Side-chain substitutions in a minibinder against an archaeal dehydratase

The target is a putative pterin-4-alpha-carbinolamine dehydratase from a Nitrososphaerota archaeon, possibly one domain of the full protein. The site considered here combines helical surfaces with loops and the start of the chain.

Target sequence: MSVVKLLTKAKIESELKELDGWKLDRDFITKTFEFKTFMAGIRFVNDVAQIAEEEEHHPDIHIRYTTIRLSIQTHSEGGVTEWDIGLARRIENFLHQNPVTMR

The starting binder is a helical protein of 68 residues: MSLKAKWLVKIRRAVEELDEFKFLSLSRKLQNQLDKETDPEKRKVLEEIVEIMKRAADELERRRRAAQ

A model of the two together, with the target as the first chain:
Amino acid sequence: MSVVKLLTKAKIESELKELDGWKLDRDFITKTFEFKTFMAGIRFVNDVAQIAEEEEHHPDIHIRYTTIRLSIQTHSEGGVTEWDIGLARRIENFLHQNPVTMR
Amino acid sequence: MSLKAKWLVKIRRAVEELDEFKFLSLSRKLQNQLDKETDPEKRKVLEEIVEIMKRAADELERRRRAAQ
């Protein structure tokens, strides 16, 4: 029994209009973040990890030096649900409250 | 307070406050708890809460429309 279902492509694209830089990539929503230093990227990763633990929903995190890519889906549903959009929004809200020093 | 009562207080509060973000967070946490639970009696209670949450989602939607 599941409390959520897969979103349609149309619904996902509508939600992503308000999430700058997030895009639908197959069955994930994803965004790439660039940092000036390796440690700034790692600090961002730790902040994302804390948010994911609080929400009990976790992204895939890919670290390539100063480039961090986040990819989010609901694995049990095999695609994007409102939970994934919600996590992306939570991460963006954090960044708005902590600008400049995160980049 | 019982497991069910604790959940119902949180769900009711989120609906009363028209807090969609809190409601969605609760739904995710409820699903995660149900997925991990192996005790048949606790699973039955969690499934009852899932049904209550689905009805609460409809009520939340109705209340938000009415407030607009």

All structures and binding outcomes described here come from computer prediction, not from measurement. Each variant is made from the best design so far, called the template, and compared with it. Substitutions are always in the binder. The first template is the starting design, which the calculation cannot place reliably on the target.

1. Problem: What happens when phenylalanine 21 to methionine is combined with arginine 28 to alanine, both in helix 2? Solution: The variant is disfavored by the calculation, and the template stays. It gives up an aromatic ring and a long, positively charged side chain. Neither design docks reliably, so contacts cannot explain the difference.

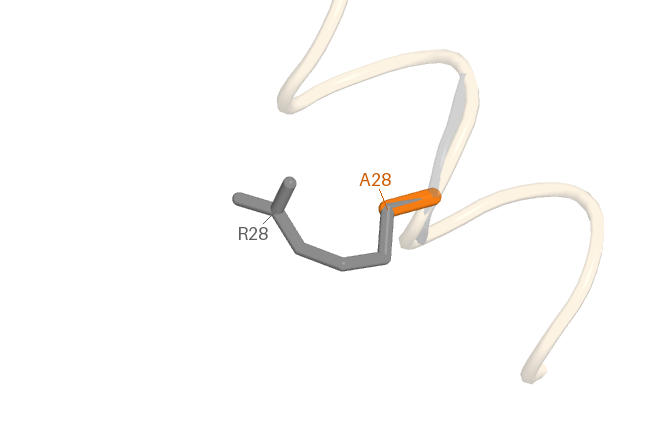
Arginine 28 to alanine, with the old binder laid onto the new pose and no target residue near enough to draw; close-ups show old side chains in gray, new ones in orange and target residues in blue. These views use one predicted model apiece and draw its polar contacts as dashes; the description keeps to bonds found in a majority of the models.

2. Problem: How does the binder fare with arginine 28 to phenylalanine in helix 2 and valine 50 to methionine in helix 3? Solution: The modelled interface deteriorates, and both are dropped. An uncharged ring replaces arginine, and a flexible chain replaces the compact valine. The binder's position remains uncertain, and the effects cannot be separated.

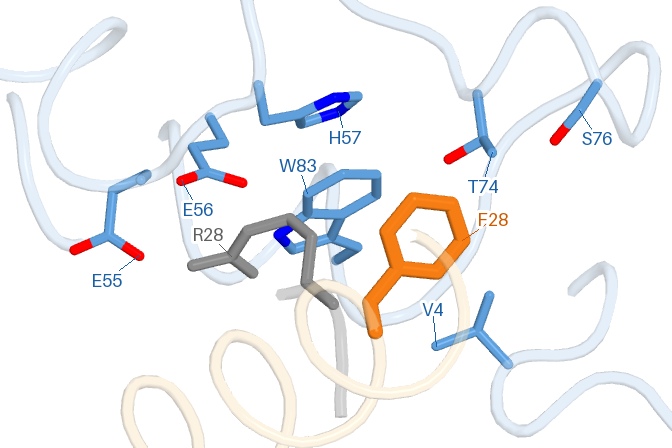
Arginine 28 to phenylalanine, with target residues including Glu55, Glu56, His57 and Trp83.

3. Problem: What follows from serine 27 to valine together with glutamine 31 to valine, a turn apart in helix 2? Solution: The calculation disfavors the pair, leaving the template in place. Both positions lose side chains capable of hydrogen bonding. That may matter, but there is no dependable placement before or after from which to judge.

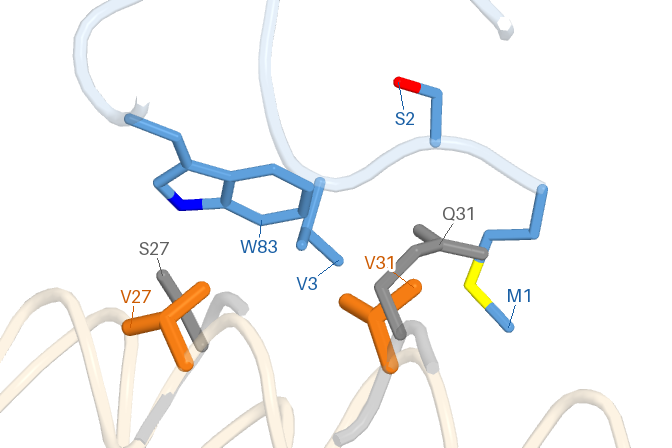
Serine 27 to valine and glutamine 31 to valine, with the target's Met1, Ser2, Val3 and Trp83.

4. Problem: What is the effect of glutamate 47 to valine in helix 3? Solution: The modelled interface is about level with the template's, and the substitution is not kept. The binder now has a discernible placement, with Val47 against the target's Met1. The two nonpolar side chains are compatible, but the contact brings no clear gain.

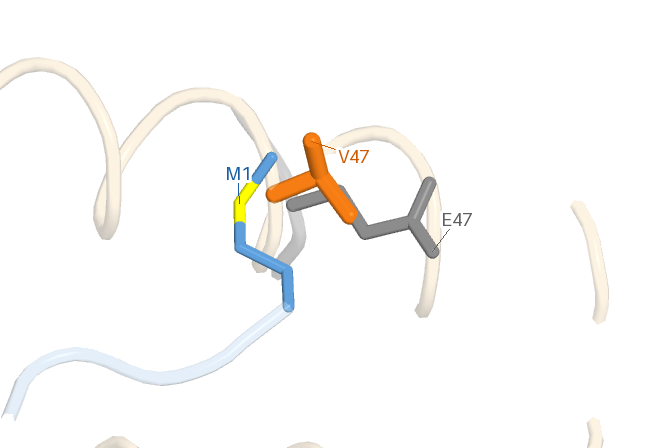
Glutamate 47 to valine, with the target's Met1.

5. Problem: How does helix 2 respond to arginine 28 to proline? Solution: This variant is disfavored by the calculation and set aside. Docking is unresolved in both designs. Proline removes the charge and lacks the backbone NH that a helix normally uses, so either the lost side chain or a distorted helix could be responsible.

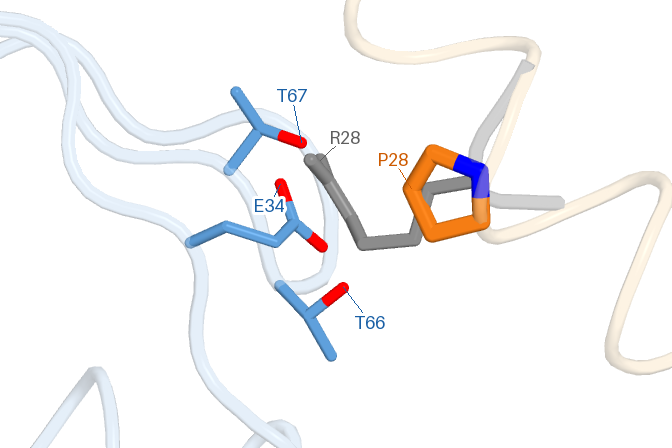
Arginine 28 to proline, with the old binder laid onto the new pose and the target's Glu34, Thr66 and Thr67.

6. Problem: What does glutamate 51 to aspartate do in helix 3? Solution: The calculation has no real preference, so the template stands. The side chain keeps its negative charge and shortens by one carbon, and the binder still finds no settled position.

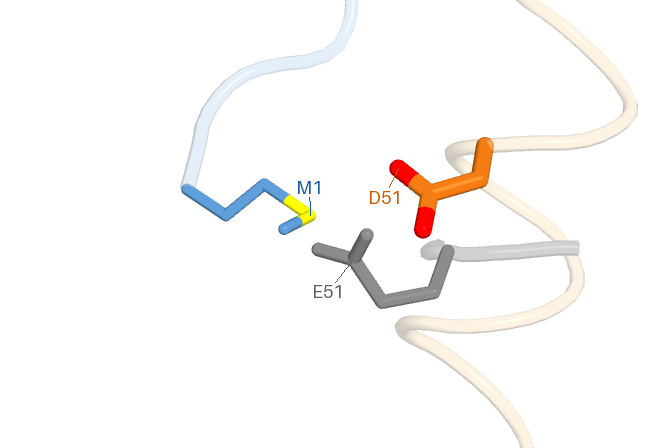
Glutamate 51 to aspartate, with the target's Met1.

7. Problem: What comes of leucine 24 to isoleucine in helix 2? Solution: The modelled interface rates much as before, and the template is retained. Isoleucine is as large as leucine but branches nearer the backbone. Where the template has no clear placement, the variant rests Ile24 on the target's Trp83, a suitable nonpolar partner, though without an overall advantage.

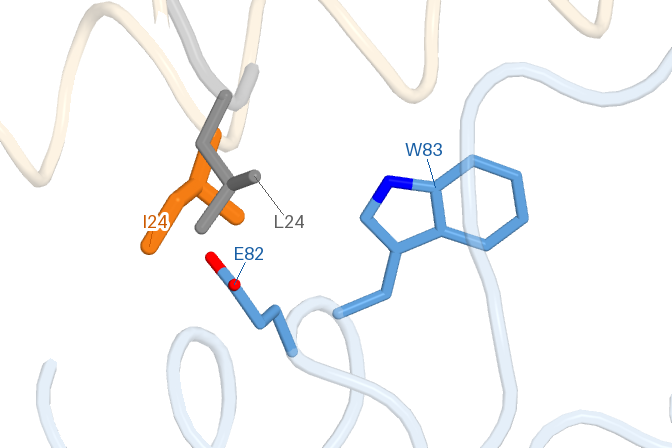
Leucine 24 to isoleucine, with the target's Glu82 and Trp83.

8. Problem: What if leucine 24 to isoleucine is joined by lysine 54 to isoleucine in helix 3? Solution: The pair is favored by the calculation and becomes the template. The previously unplaced binder now sets Ile24 against the target's Glu82 and Trp83, while Ile54 only grazes the target's Met1 and Ser2. Since Ile24 alone is neutral, Ile54 appears to contribute, on its own or in combination. Its marginal contact does little to explain how.

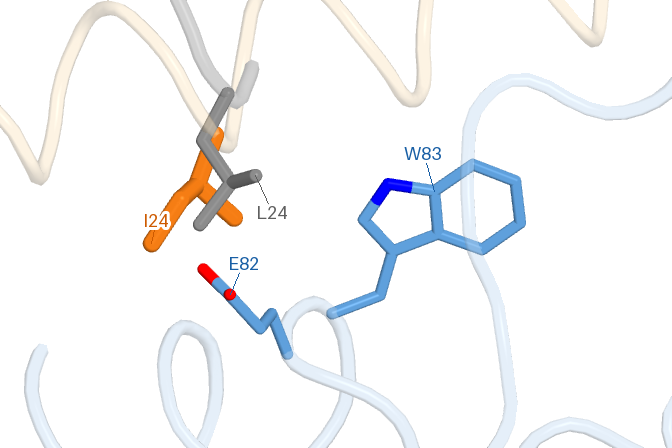
Leucine 24 to isoleucine, with the target's Glu82 and Trp83.

9. Problem: What results from glutamate 20 to lysine in helix 2? Solution: The modelled interface improves, and Lys20 is carried forward. The old glutamate lies near the target's Glu82, negative beside negative. Lysine instead forms salt bridges with Glu82 and Glu15, and the binder's Arg28 gains a hydrogen bond to the target's His57. Turning repulsion into attraction probably outweighs the new lysine's closeness to the target's positive Lys11.

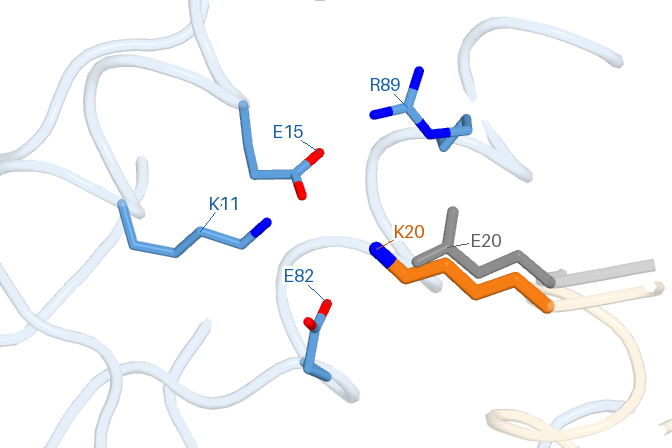
Glutamate 20 to lysine, with the target's Lys11, Glu15, Glu82 and Arg89.

10. Problem: How do glutamine 31 to tyrosine and leucine 34 to phenylalanine perform together in helix 2? Solution: They are disfavored by the calculation, and neither is kept. Gln31 hydrogen bonds to the target backbone at Met1 and Val3 and lies against Trp83; tyrosine keeps only the Trp83 contact. Phe34 meets Met1 more fully than leucine does, but the binder's Glu51 leaves Met1 and its Arg28 loses the bond to His57. The missing hydrogen bonds are a plausible cost, although neither substitution is tested alone.

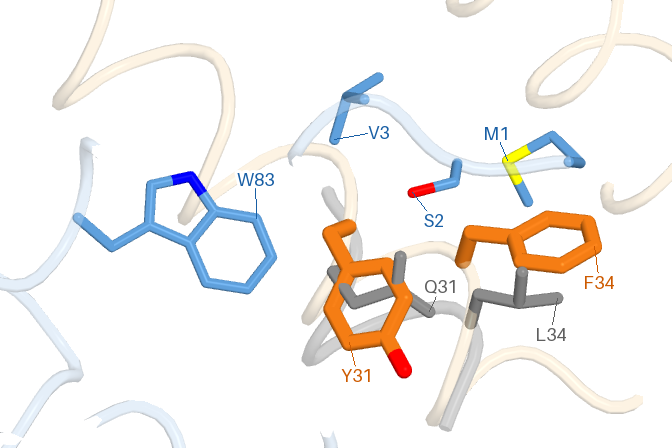
Glutamine 31 to tyrosine and leucine 34 to phenylalanine, with the target's Met1, Ser2, Val3 and Trp83.

11. Problem: What is the consequence of arginine 64 to glutamate, late in helix 3? Solution: The modelled interface deteriorates, and Arg64 stays. Neither side chain touches the target consistently, yet the binder's Arg28 loses its hydrogen bond to the target's His57. A more negative binder may suit this glutamate-rich site less well, but direct contacts do not account for the result.

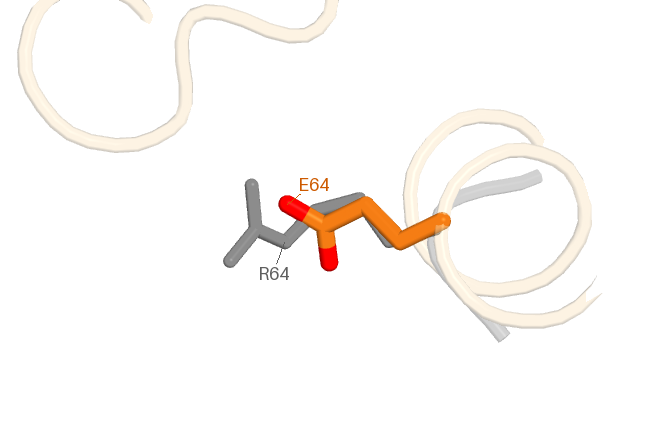
Arginine 64 to glutamate, with no target residue near enough to draw.

12. Problem: What happens with arginine 28 to glutamate in helix 2 and glutamate 51 to arginine in helix 3? Solution: The calculation strongly disfavors this variant, and it is discarded. In the template, Arg28 hydrogen bonds to the target's His57 and Glu56 backbone and lies along His57 and Trp83, while Glu51 touches Met1. The variant no longer docks reliably. Glutamate lacks arginine's reach and hydrogen bond donors and would face an acidic loop, a likely problem, though Arg51 may share the responsibility.

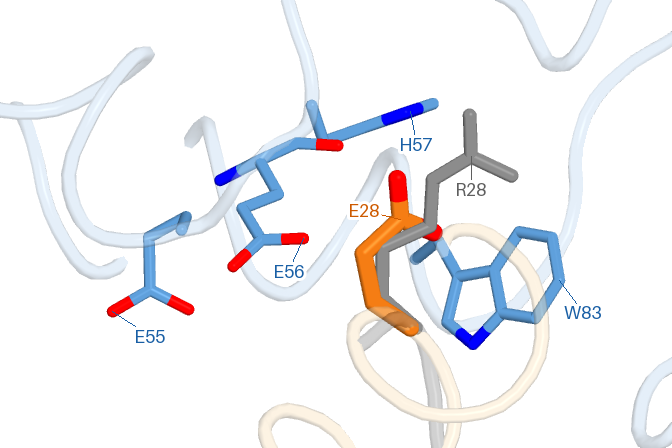
Arginine 28 to glutamate, with the variant laid onto the earlier design's pose and the target's Glu55, Glu56, His57 and Trp83.

13. Problem: How does phenylalanine 21 to tryptophan in helix 2 compare with the template? Solution: The modelled interface improves greatly, making this the new template. Phenylalanine contacts only the target's Arg89, whereas tryptophan also reaches Glu15, Ile85 and Gly86. Glycine has no side chain and leaves room on the helix surface, so the broader ring probably covers a patch that phenylalanine leaves open.

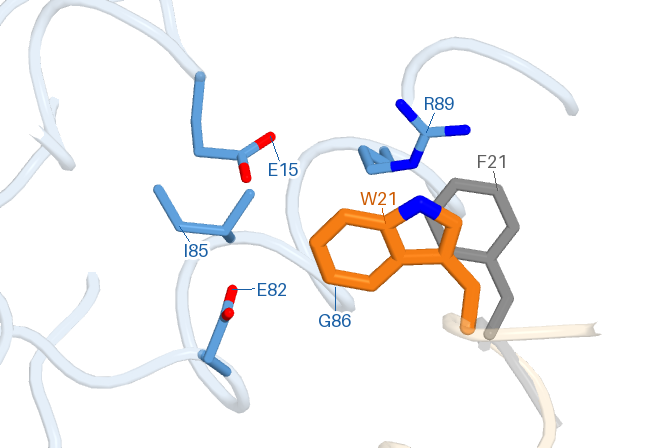
Phenylalanine 21 to tryptophan, with the target's Glu15, Glu82, Ile85, Gly86 and Arg89.

14. Problem: What do lysine 36 to arginine in helix 2 and valine 45 to aspartate in helix 3 do together? Solution: The calculation is essentially indifferent, and the template stays. Arg36 forms a salt bridge with the target's Glu56, where lysine has no lasting contact. Position 45 has no regular target partner in either design. The new bridge may be too exposed to water to add much.

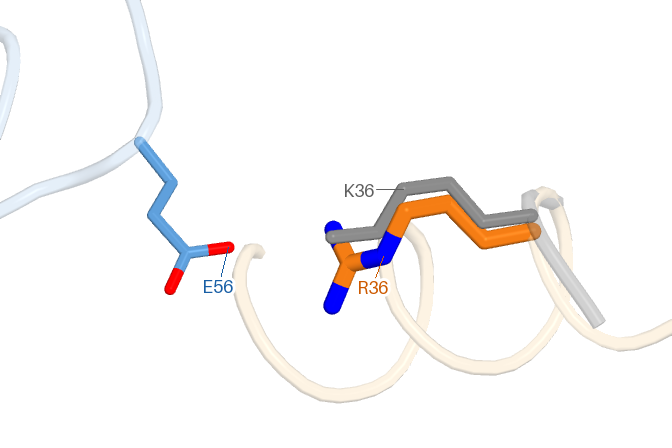
Lysine 36 to arginine, with the target's Glu56.

15. Problem: What is the outcome of leucine 30 to tyrosine in helix 2? Solution: The modelled interface deteriorates sharply, so Leu30 remains. Neither residue makes steady contact with the target, but the binder's Ser27 leaves the target's Val3, and its Gln31 loses the backbone bonds to Met1 and Val3. Elsewhere, the binder's Trp21 gains contact with Glu82, and its Glu61 forms a salt bridge with Lys11 while nearing the like-charged Glu15. The bulkier ring may disturb the binder's own packing and shift it on the target.

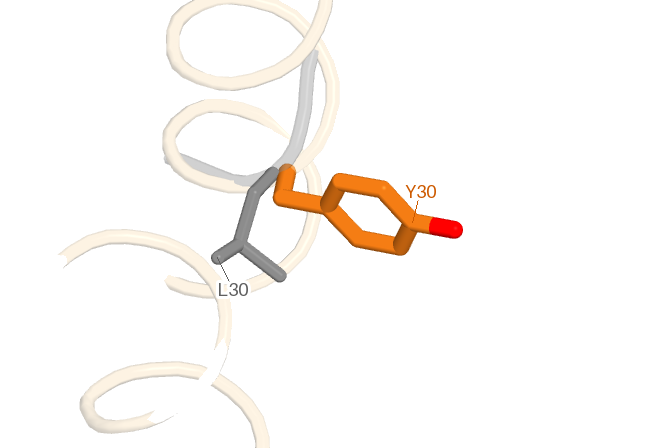
Leucine 30 to tyrosine, with no target residue near enough to draw.

16. Problem: What does valine 45 to aspartate do by itself? Solution: It leaves the modelled interface practically unchanged and is not adopted. Neither side chain engages the target consistently, which fits this position's tolerance of a switch from nonpolar to charged.

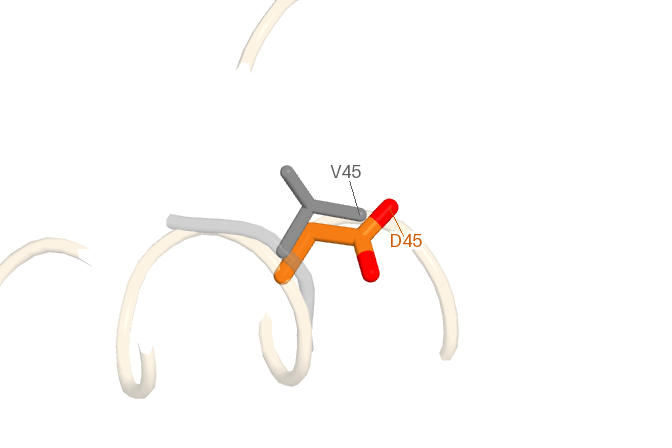
Valine 45 to aspartate, with no target residue near enough to draw.

17. Problem: How does serine 25 to arginine in helix 2 turn out? Solution: It is heavily disfavored by the calculation, and the template holds. Serine hydrogen bonds to the target's Glu55, which arginine merely brushes despite its opposite charge. The binder's Arg28 moves to Glu55, making a salt bridge and a backbone bond but losing its bonds to His57 and the Glu56 backbone. The binder's Lys29 also comes off Glu55. Arginine seems too long for this spot, and probably displaces its neighbors.

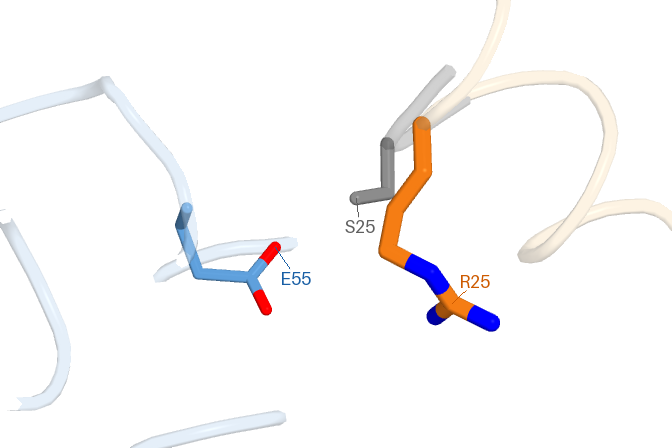
Serine 25 to arginine, with the target's Glu55.

18. Problem: What if leucine 30 to tyrosine is paired with glutamate 51 to arginine? Solution: The modelled interface deteriorates, and both are rejected. Tyr30 again has no steady partner, and Arg51 trades glutamate's contact with the target's Met1 for a faint touch on Val3. The binder's Ser27 loses Val3, its Val50 loses Met1, and its Gln31 loses the bond to the Met1 backbone. Its Glu61 again approaches the target's Lys11 and Glu15. The resemblance to variant 15 suggests that Tyr30 drives the shift, though the penalty here is smaller.

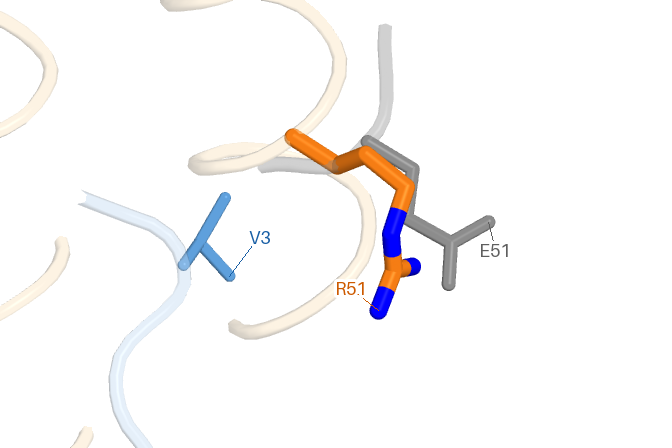
Glutamate 51 to arginine, with the old binder laid onto the new pose and the target's Val3.

19. Problem: What comes of lysine 36 to arginine with arginine 55 to alanine in helix 3? Solution: The calculation neither favors nor disfavors the variant, and the template is unchanged. Arg36 again bridges to the target's Glu56, while the binder's position 55 has no persistent contact before or after. As in variant 14, the added salt bridge comes with no net benefit.

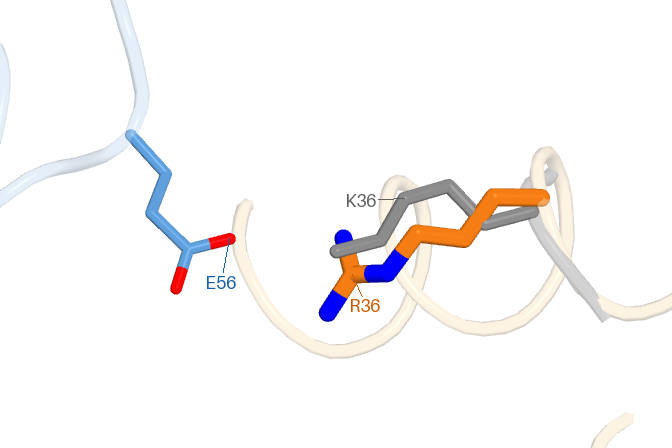
Lysine 36 to arginine, with the target's Glu56.

The best design overall is variant 13, which the calculation strongly favors over the start and places on the target with confidence. It carries glutamate 20 to lysine, phenylalanine 21 to tryptophan, leucine 24 to isoleucine and lysine 54 to isoleucine.

Final sequence: MSLKAKWLVKIRRAVEELDKWKFISLSRKLQNQLDKETDPEKRKVLEEIVEIMIRAADELERRRRAAQ

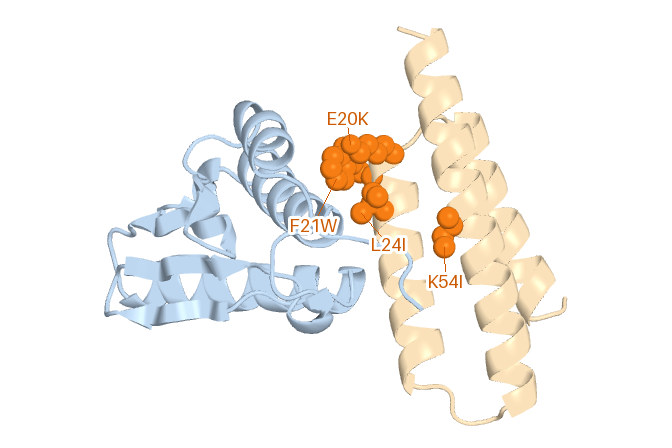
The whole final complex, with the target pale blue, the binder pale orange and side chains that differ from the start as orange spheres.

The predictions favor a binder whose helix 2 carries most of the interface. Position 20 suits a positive side chain between the target's Glu15 and Glu82, position 21 a broad aromatic ring over Ile85, Gly86 and Arg89, and position 24 a branched nonpolar residue against Glu82 and Trp83. Isoleucine there is favored only in company with Ile54.

Further along, the modelled interface relies on polar side chains that fit closely. The binder's small Ser25 bonds to Glu55, Arg28 reaches His57 and the Glu56 backbone, and Lys29 and Asn32 bond to the backbone of Glu54 and Glu56, respectively. The binder's Ser27 bonds to Trp83, and its Gln31 holds the backbone at Met1 and Val3. From helix 3, Val50 and Glu51 rest on the target's Met1.

The calculation argues against arginine at binder position 25, tyrosine at 30 and glutamate at 20 or 64. Every variant that replaces Arg28 or Gln31 is also disfavored, although most carry a second substitution. Outlying contacts, such as the salt bridge from position 36, show no predicted benefit.